# Fitting a nanobody to the phosphatase-like domain of a cyanobacterial protein

The surface covered by this nanobody had a hydrophobic centre formed by helices, with polar residues along its rim and an N-terminal loop on one side. It belonged to a beta-lactamase hydrolase-like protein phosphatase-like domain-containing protein from Cyanophyceae.

Target sequence: METIQKINDELAIAGQISAAELSLIAEQGYKSILNLRAPDEEGFNDLEQISAWDLGLKYLNIPMHQINPQIALFVLQQIAELPKPMLIHCDCASRSVAMALIYIATRQGISLEDAFAQAKKLGVA

Starting nanobody: EVQLLESGGGEVQPGGSLRLSCAASGFTSGIYFMSWYRQAPGKQREWVSTILTPSIIEYAESVKGRFTISRDNAKNTLYLQMSSLRAEDTAVYYCATLDIRSPGGRIYLYRYWGQGTLVTVKP

Co-folded model of the target and the binder:
Amino acid sequence: METIQKINDELAIAGQISAAELSLIAEQGYKSILNLRAPDEEGFNDLEQISAWDLGLKYLNIPMHQINPQIALFVLQQIAELPKPMLIHCDCASRSVAMALIYIATRQGISLEDAFAQAKKLGVA
Amino acid sequence: EVQLLESGGGEVQPGGSLRLSCAASGFTSGIYFMSWYRQAPGKQREWVSTILTPSIIEYAESVKGRFTISRDNAKNTLYLQMSSLRAEDTAVYYCATLDIRSPGGRIYLYRYWGQGTLVTVKP
Repeated sequence: METIQKINDELAIAGQISAAELSLIAEQGYKSILNLRAPDEEGFNDLEQISAWDLGLKYLNIPMHQINPQIALFVLQQIAELPKPMLIHCDCASRSVAMALIYIATRQGISLEDAFAQAKKLGVA
Repeated sequence: EVQLLESGGGEVQPGGSLRLSCAASGFTSGIYFMSWYRQAPGKQREWVSTILTPSIIEYAESVKGRFTISRDNAKNTLYLQMSSLRAEDTAVYYCATLDIRSPGGRIYLYRYWGQGTLVTVKP
């Protein structure tokens, strides 16, 4: 049972990743990680960023306790700019699934409003 | 127990068409995304296409315009309509799902794989 789940050639999603999973991500050729957890969340890994950098991964943390349109626009921009393949992770993967889905939808010309509606319908936003 | 069974593989001439099917069973509840992957001899498995919702569909660049993914929710079956087939499309094609379960509000991600179906595009 894998924690890290590929959606396409560019994106994978996960909940909270372990140190072993971080090493595996680097070995599998991923180039960047986007962590959506806020530092005040229980179980936030303060050492994850340094560990990712030591493995040669680009790493960005954008705290987002829950999906909202203002932060999501910034997150979508960062997903577009971060080197691929990339991993998006949070605590239970819900935010990661939602942002990946919204990103894919908006790249295809689906409106942000419709993309959010679809994420809400799926129960991930 | 989730089970995925691919069918529809076979031999075809270049430029020909095939339709792959993936019958899914054993899902308990929740949301799942469905995908096709393929693995050519001596190569790593590569992503082909994913259907996340009826309107959110992704294709690998190498198959855009030639392959169409679709899903029949009533039959719980995933399809891949392949056309304009080329020699480089020869591979074992795998159906895969990403099952999203939220028992007690905690989300778990499970990936399930089928056994594969061979597609051979004759030289």

All structures and binding effects described here came from computational prediction, not from experiment. Residues are numbered sequentially along each chain, without an antibody numbering scheme.

At the start, the binder's CDR1 lay against target Val97 and Leu122. CDR2 covered target Leu101, Ile104 and Ala105, with hydrogen bonds to rim residues including Gln108 and Gln118. CDR3 reached target Gln5, Lys6, Ile13, Ala93 and Ser94, while framework Trp47 rested on target Asn8 and Asp9.

## Trial 1: Tyr32 to Glu and Ser102 to Ile

Predicted engagement of the target by the Tyr32 to Glu, Ser102 to Ile variant intensified relative to the start. In CDR3, Ser102 had made no lasting contact, whereas isoleucine packed against target Gly123. Glycine leaves its backbone accessible, so a larger nonpolar side chain could plausibly settle there. Binder position 32 stayed off the target, although an indirect contribution could not be excluded. Both mutations were carried forward.

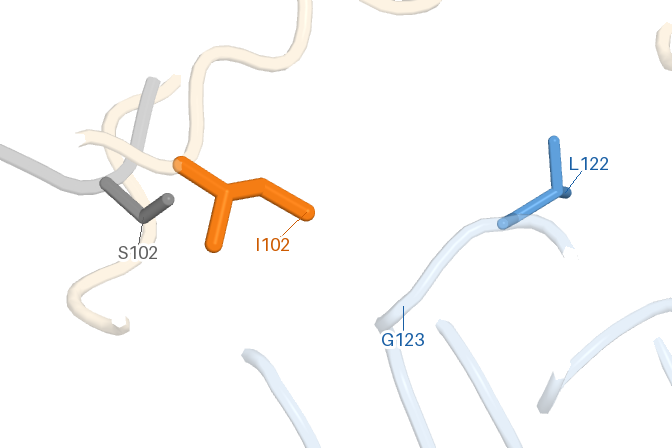
Ser102 to Ile beside target Leu122 and Gly123, with the old side chain in gray, the new one in orange and target residues in blue. Here and below, any dashes link polar atoms that lie close in one sampled model; the text follows the consensus of the predictions, so the two can differ.

## Trial 2: Leu109 to Gln and Arg111 to Tyr

With Leu109 to Gln and Arg111 to Tyr in place, the target was predicted to be engaged far worse than by the running best. Binder Leu109 had leaned on target Gln5 and Ile13, while Arg111 had hydrogen-bonded to target Gln5 and the Lys6 backbone. The variant could not be placed reliably, so its contacts were unknown. Removing both a hydrophobic side chain and a long hydrogen-bond donor may have released the target's N-terminal loop. Neither mutation was kept.

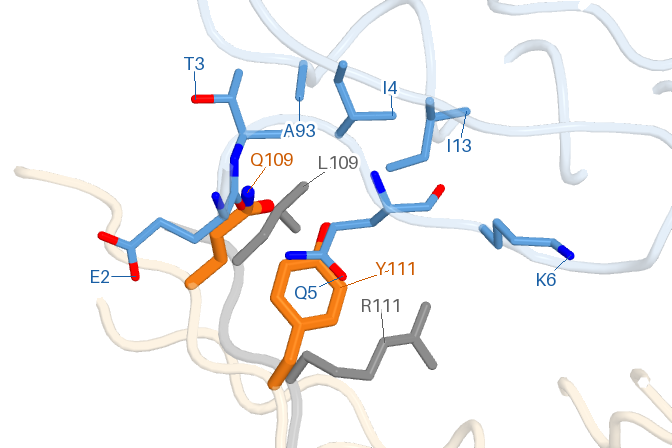
Arg111 to Tyr and Leu109 to Gln, overlaid on the earlier design's pose, near target Gln5, Lys6, Ile13 and Ala93.

## Trial 3: Ile56 to Phe and Ile100 to Met

With Ile56 to Phe and Ile100 to Met, computed binding came out far weaker than for the running best. Binder Ile56 had nestled among target Leu101, Ala105 and Gln118, and binder Ile100 had only grazed target Val97. No trustworthy arrangement emerged for the variant. A phenyl ring may have been too bulky for the helical surface, but the methionine could also have contributed. The pair was discarded.

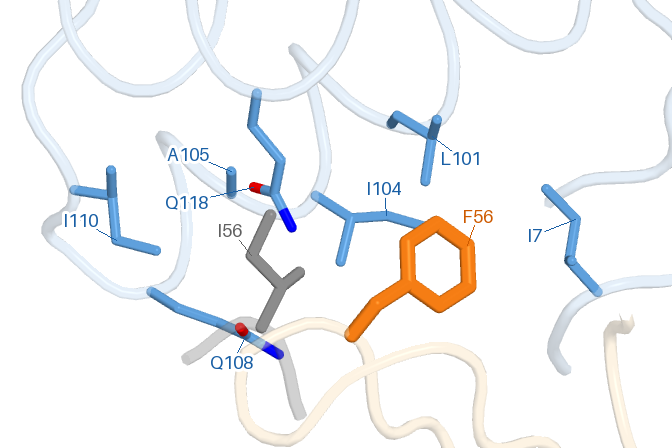
Ile56 to Phe among target Leu101, Ile104, Ala105, Gln108 and Gln118.

## Trial 4: Ile102 to Leu and Ile107 to Val

With Ile102 to Leu and Ile107 to Val in place, the modelled binder appeared to outbind the running best. Binder Ile107 had contacted target Ser94 and Val124; valine, one carbon smaller, lay along target Cys92, Ala93 and Ser94. Binder Leu102 exchanged steady packing on target Gly123 for light contact with Leu122, Gly123 and Val124. A closer fit by valine seemed the likelier explanation, though it was not tested alone. Both mutations entered the running best.

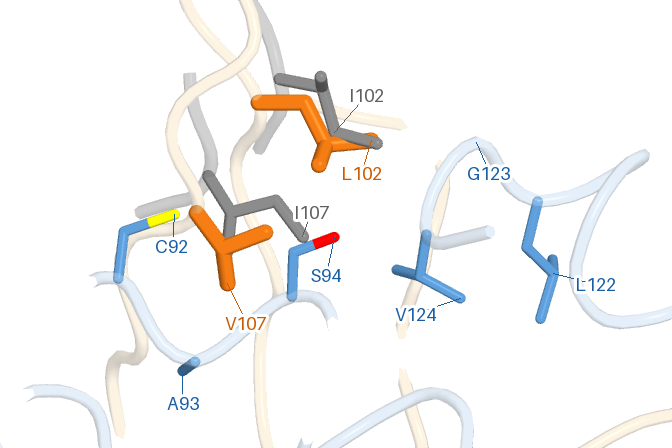
Ile107 to Val and Ile102 to Leu beside target Cys92, Ala93, Ser94, Gly123 and Val124.

## Trial 5: Leu52 to Tyr and Leu102 to Ile

Predicted engagement intensified with Leu52 to Tyr and Leu102 to Ile. In CDR2, tyrosine preserved leucine's packing against target Leu101 and Ile104 and added a hydrogen bond to the target's Ile7 backbone, which binder Thr50 gave up. A ring tipped with a hydroxyl seemed suited to this border between nonpolar helix and exposed backbone. Binder Glu58 also gained packing on target Asn8, and the restored Ile102 again met target Gly123. Both mutations were retained, with their separate shares unresolved.

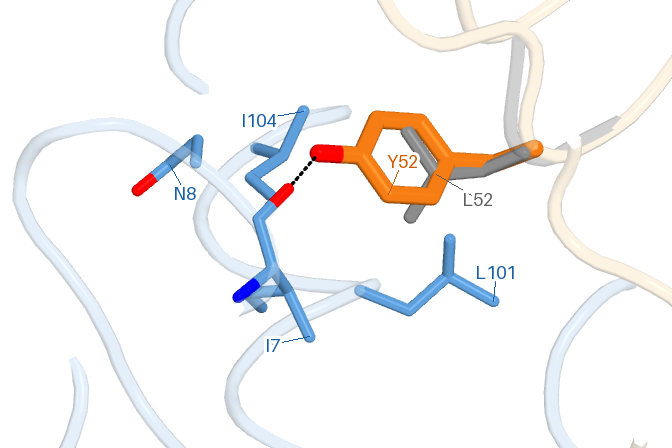
Leu52 to Tyr with target Ile7, Asn8, Leu101 and Ile104.

## Trial 6: Tyr52 to Arg and Ile57 to Leu

With Tyr52 to Arg and Ile57 to Leu in place, the target was engaged far worse in the prediction than by the running best. Binder Tyr52 had bridged the target's loop and helix, and the Ile57 backbone had bonded to target Gln108. The variant had no dependable pose. Putting a charge against target Leu101 and Ile104 was a plausible cause, since burying arginine is costly. Both mutations were dropped.

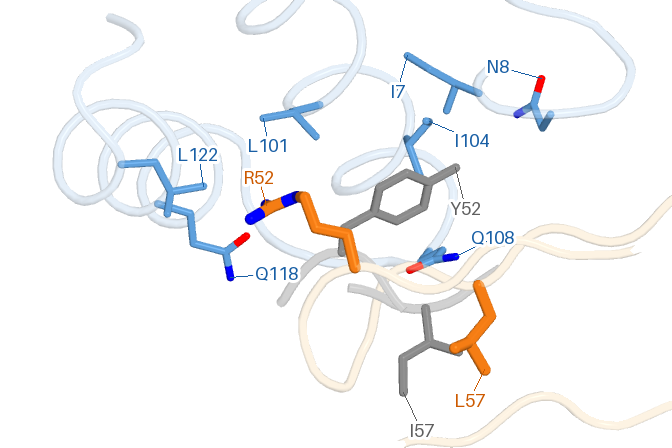
Tyr52 to Arg and Ile57 to Leu near target Ile7, Leu101, Ile104 and Gln108.

## Trial 7: Arg106 to Asn and Val107 to Tyr

With Arg106 to Asn and Val107 to Tyr, predicted binding came out much weaker than for the running best. Binder Arg106 had formed a salt bridge with target Asp91 and rested on Cys92; the shorter, neutral asparagine did neither. Binder Tyr107 reached target Val124 and bonded to the Gly123 backbone but left Ala93, while binder Ile102 lost its packing. The new contacts apparently did not repay these losses, and the running best stood.

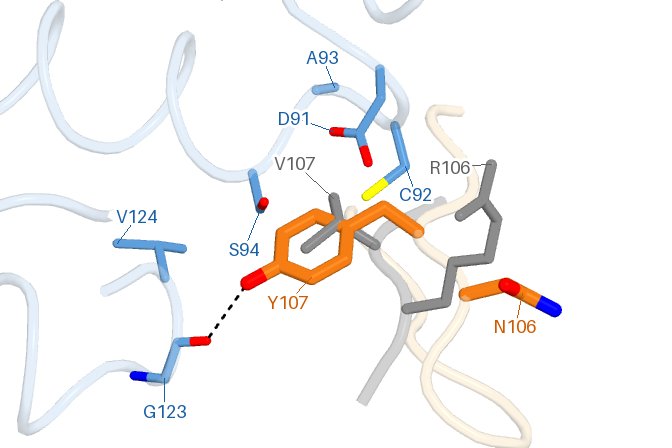
Val107 to Tyr and Arg106 to Asn near target Asp91, Cys92, Ser94 and Gly123.

## Trial 8: Ile56 to Leu and Leu109 to Ser

With Ile56 to Leu and Leu109 to Ser in place, the modelled binder appeared to underperform the running best by a wide margin. Binder Leu56 kept target Ala105 but traded Leu101 and Gln118 for Ile104. Binder Ser109 hydrogen-bonded to target Gln5 and the Glu2 backbone, yet surrendered leucine's contacts with Ile13, Ala93 and Val97. The salt bridge to target Asp91 and the packing on Gly123 also disappeared. Polar bonds seemed a poor substitute for nonpolar burial here, and neither mutation was kept.

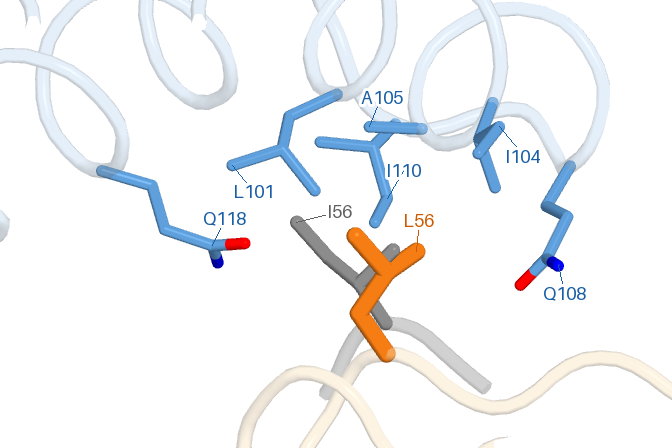
Ile56 to Leu beside target Leu101, Ile104, Ala105 and Gln118.

## Trial 9: Ile31 to Leu and Val107 to Ile

Computed engagement by the Ile31 to Leu, Val107 to Ile variant waned sharply. Binder position 31 still touched target Leu122, and Ile107 added target Val97 to valine's contacts. However, binder Arg106 lost its salt bridge, perhaps because its larger neighbour shifted CDR3. The variant was set aside.

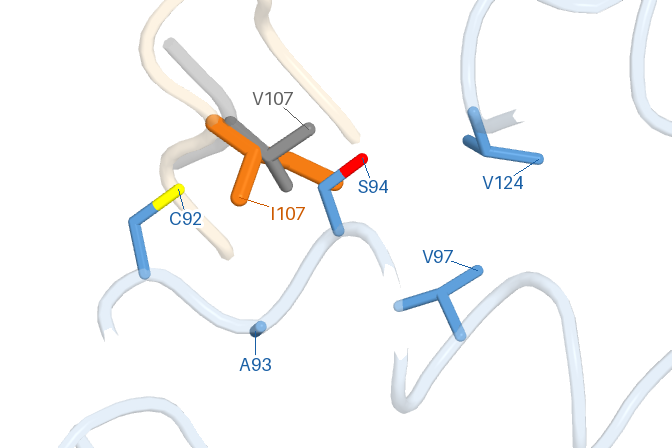
Val107 to Ile with target Cys92, Ala93, Ser94, Val97 and Val124.

## Trial 10: Ile57 to Asn and Arg111 to Met

With Ile57 to Asn and Arg111 to Met in place, the target was expected to be engaged far worse than by the running best. Binder Asn57 kept the backbone bond to target Gln108. Met111, whose side chain cannot donate hydrogen bonds, merely brushed target Gln5 and Lys6, where arginine had bonded. CDR3 also lost some packing on target Cys92 and Ala93. The missing arginine bonds offered the simplest explanation, though the asparagine might have mattered too. Neither mutation was adopted.

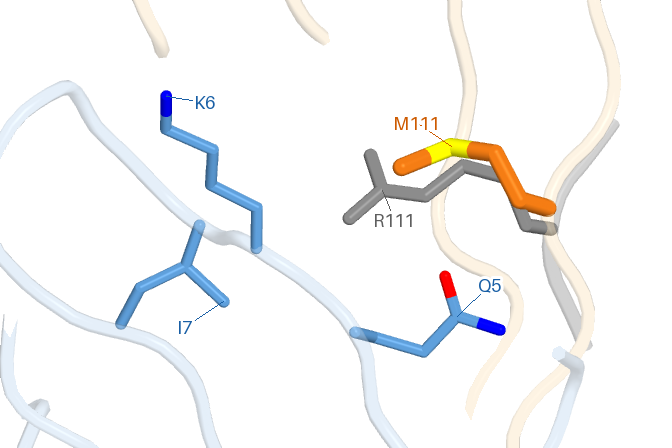
Arg111 to Met beside target Gln5, Lys6 and Ile7.

## Trial 11: Ile57 to Asp and Val107 to Ile

With Ile57 to Asp and Val107 to Ile, modelled binding came out far weaker than for the running best. Binder Asp57 preserved the backbone bond to target Gln108. Binder Ile107 held target Ala93 and Ser94 but lost Cys92, and binder Ile56 gained target Ile110. These modest changes did not explain so large a drop. The running best remained.

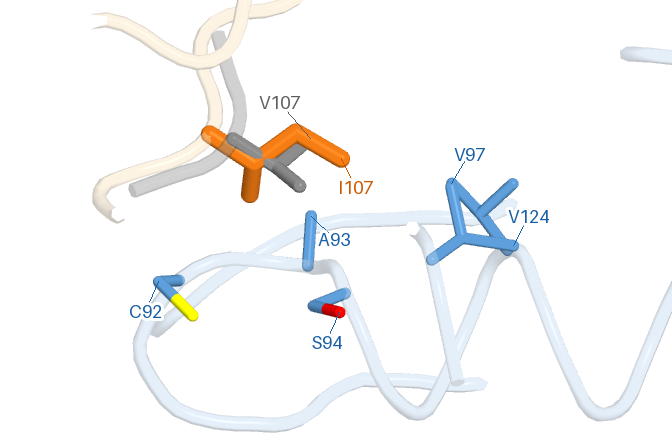
Val107 to Ile near target Cys92, Ala93 and Ser94.

## Trial 12: Ile31 to Val and Leu98 to Asp

With Ile31 to Val and Leu98 to Asp in place, the binder was predicted to fall far short of the running best. Packing by binder position 31 on target Leu122, and by position 98 on target Gln5, dwindled to glancing contact. Binder Glu58 gained a salt bridge to target Arg107, and binder Val107 swapped packing on target Cys92 for a backbone hydrogen bond. Meanwhile, binder Arg106 lost target Asp91 and binder Leu109 lost target Ala93. Looser packing and a poorly accommodated aspartate may both have hurt, and the pair was rejected.

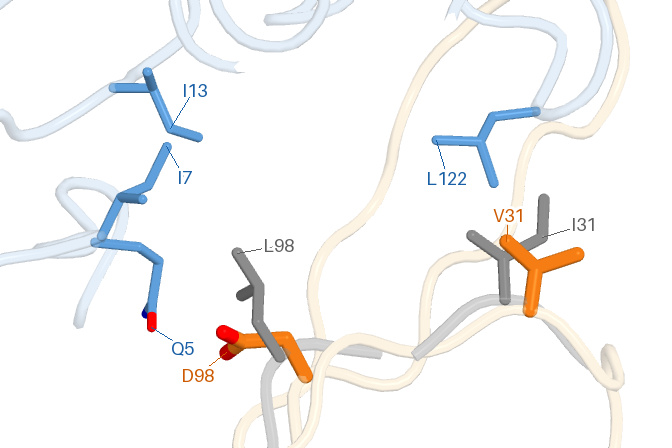
Leu98 to Asp and Ile31 to Val with target Gln5, Ile7, Ile13 and Leu122.

## Trial 13: Arg106 to Gln and Tyr108 to Val

Predicted engagement by the Arg106 to Gln, Tyr108 to Val variant waned. Glutamine lost arginine's hold on target Asp91 and Cys92, while binder position 108 had no stable contact before or after. This supported a role for the charge pair, although Tyr108 might have helped shape CDR3. Neither mutation went forward.

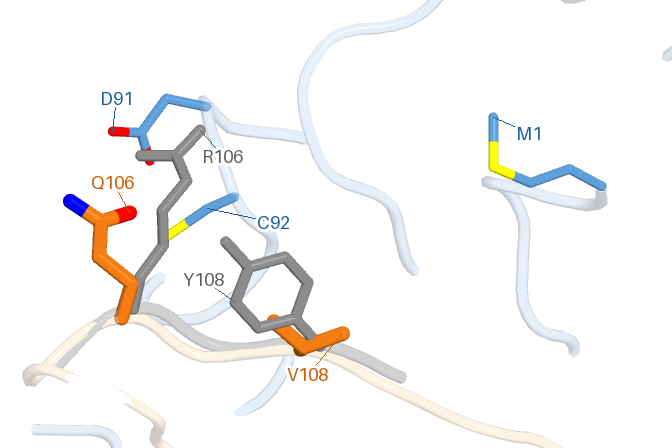
Arg106 to Gln and Tyr108 to Val near target Met1, Asp91 and Cys92.

## Trial 14: Thr53 to Ile and Leu98 to His

With Thr53 to Ile and Leu98 to His in place, the target was predicted to be engaged much worse than by the running best. Binder Thr53 had hydrogen-bonded to target Gln118, and Leu98 had rested against target Gln5. The variant's placement was too uncertain to interpret. Isoleucine lacks threonine's hydroxyl and histidine is more polar than leucine, so either could have been responsible. Both were abandoned.

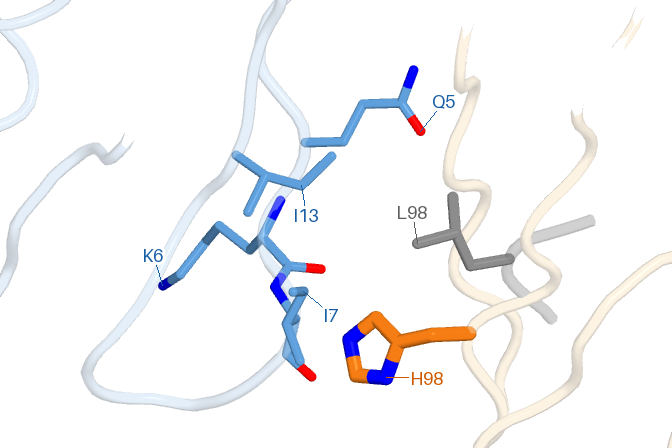
Leu98 to His beside target Gln5, Lys6, Ile7 and Ile13.

## Trial 15: Tyr52 to Met and Tyr108 to Met

With Tyr52 to Met and Tyr108 to Met, computed binding came out far weaker than for the running best. Binder Met52 still covered target Leu101 and Ile104, but the bond to the target's Ile7 backbone passed back to binder Thr50. Binder position 108 again stayed off the target. This suggested that Tyr52 offered more than nonpolar bulk, though an indirect cost of replacing Tyr108 remained possible. Both tyrosines stayed.

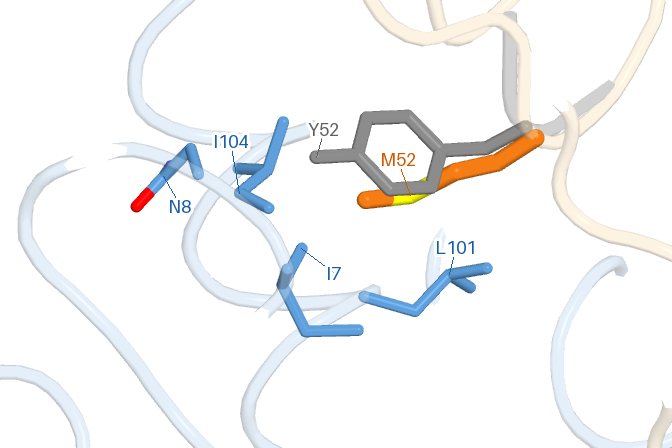
Tyr52 to Met with target Ile7, Asn8, Leu101 and Ile104.

## Trial 16: Tyr52 to Trp and Val107 to Phe

With Tyr52 to Trp and Val107 to Phe in place, the modelled binder appeared to underperform the running best severely. Binder Trp52 kept the helix contacts but touched target Ile7 without the hydrogen bond, and Phe107 spread onto target Val97 and Val124. Binder Phe33 moved from target Val97 to Leu122, and binder Tyr37 bonded to the target's Lys6 backbone. The salt bridge to target Asp91 and the packing on Gly123 vanished, suggesting that the larger rings displaced useful neighbours. Neither mutation was kept.

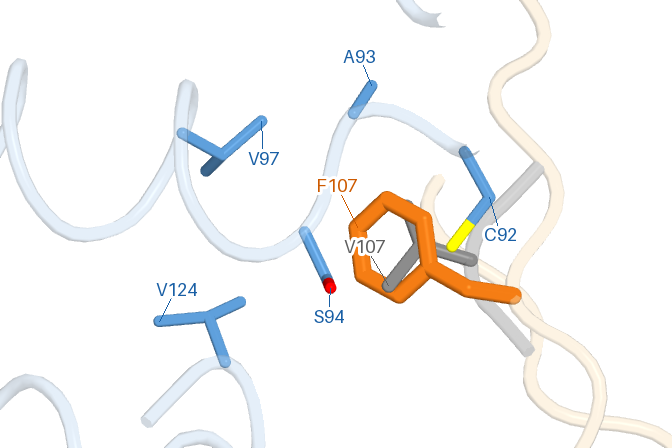
Val107 to Phe among target Cys92, Ala93, Ser94, Val97 and Val124.

## The final design

The overall best came from trial 5 and was predicted to bind far better than the start. It carried Tyr32 to Glu, Leu52 to Tyr, Ser102 to Ile and Ile107 to Val.

Final sequence: EVQLLESGGGEVQPGGSLRLSCAASGFTSGIEFMSWYRQAPGKQREWVSTIYTPSIIEYAESVKGRFTISRDNAKNTLYLQMSSLRAEDTAVYYCATLDIRIPGGRVYLYRYWGQGTLVTVKP

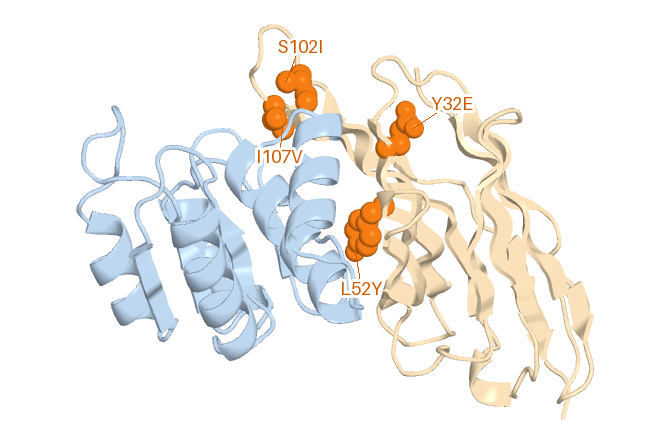
The whole final complex, with the target in pale blue, the binder in pale orange and side chains that differ from the start as orange spheres.

## What this target wants from a binder

Because mutations came in pairs, preferences at single positions remained inferences. Over the target's helices, the predictions favored hydrophobic binder residues: Ile31, Phe33 and Ile56. They favored tyrosine at binder position 52, which combined packing with a bond to the target's Ile7 backbone, and the best design kept small hydroxyl side chains at 53 and 55 facing target Gln118.

In CDR3, the predictions favored leucines at 98 and 109, isoleucine at 102 and a compact valine at 107. Around these, they favored arginine at 106 to pair with target Asp91, and at 111 to bond with target Gln5 and Lys6.

They disfavored variants that enlarged binder position 107, reshaped 56, replaced Ile57, made 98 or 109 polar, or removed either arginine. Added contacts did not improve predicted binding when the salt bridge to target Asp91 was lost along the way.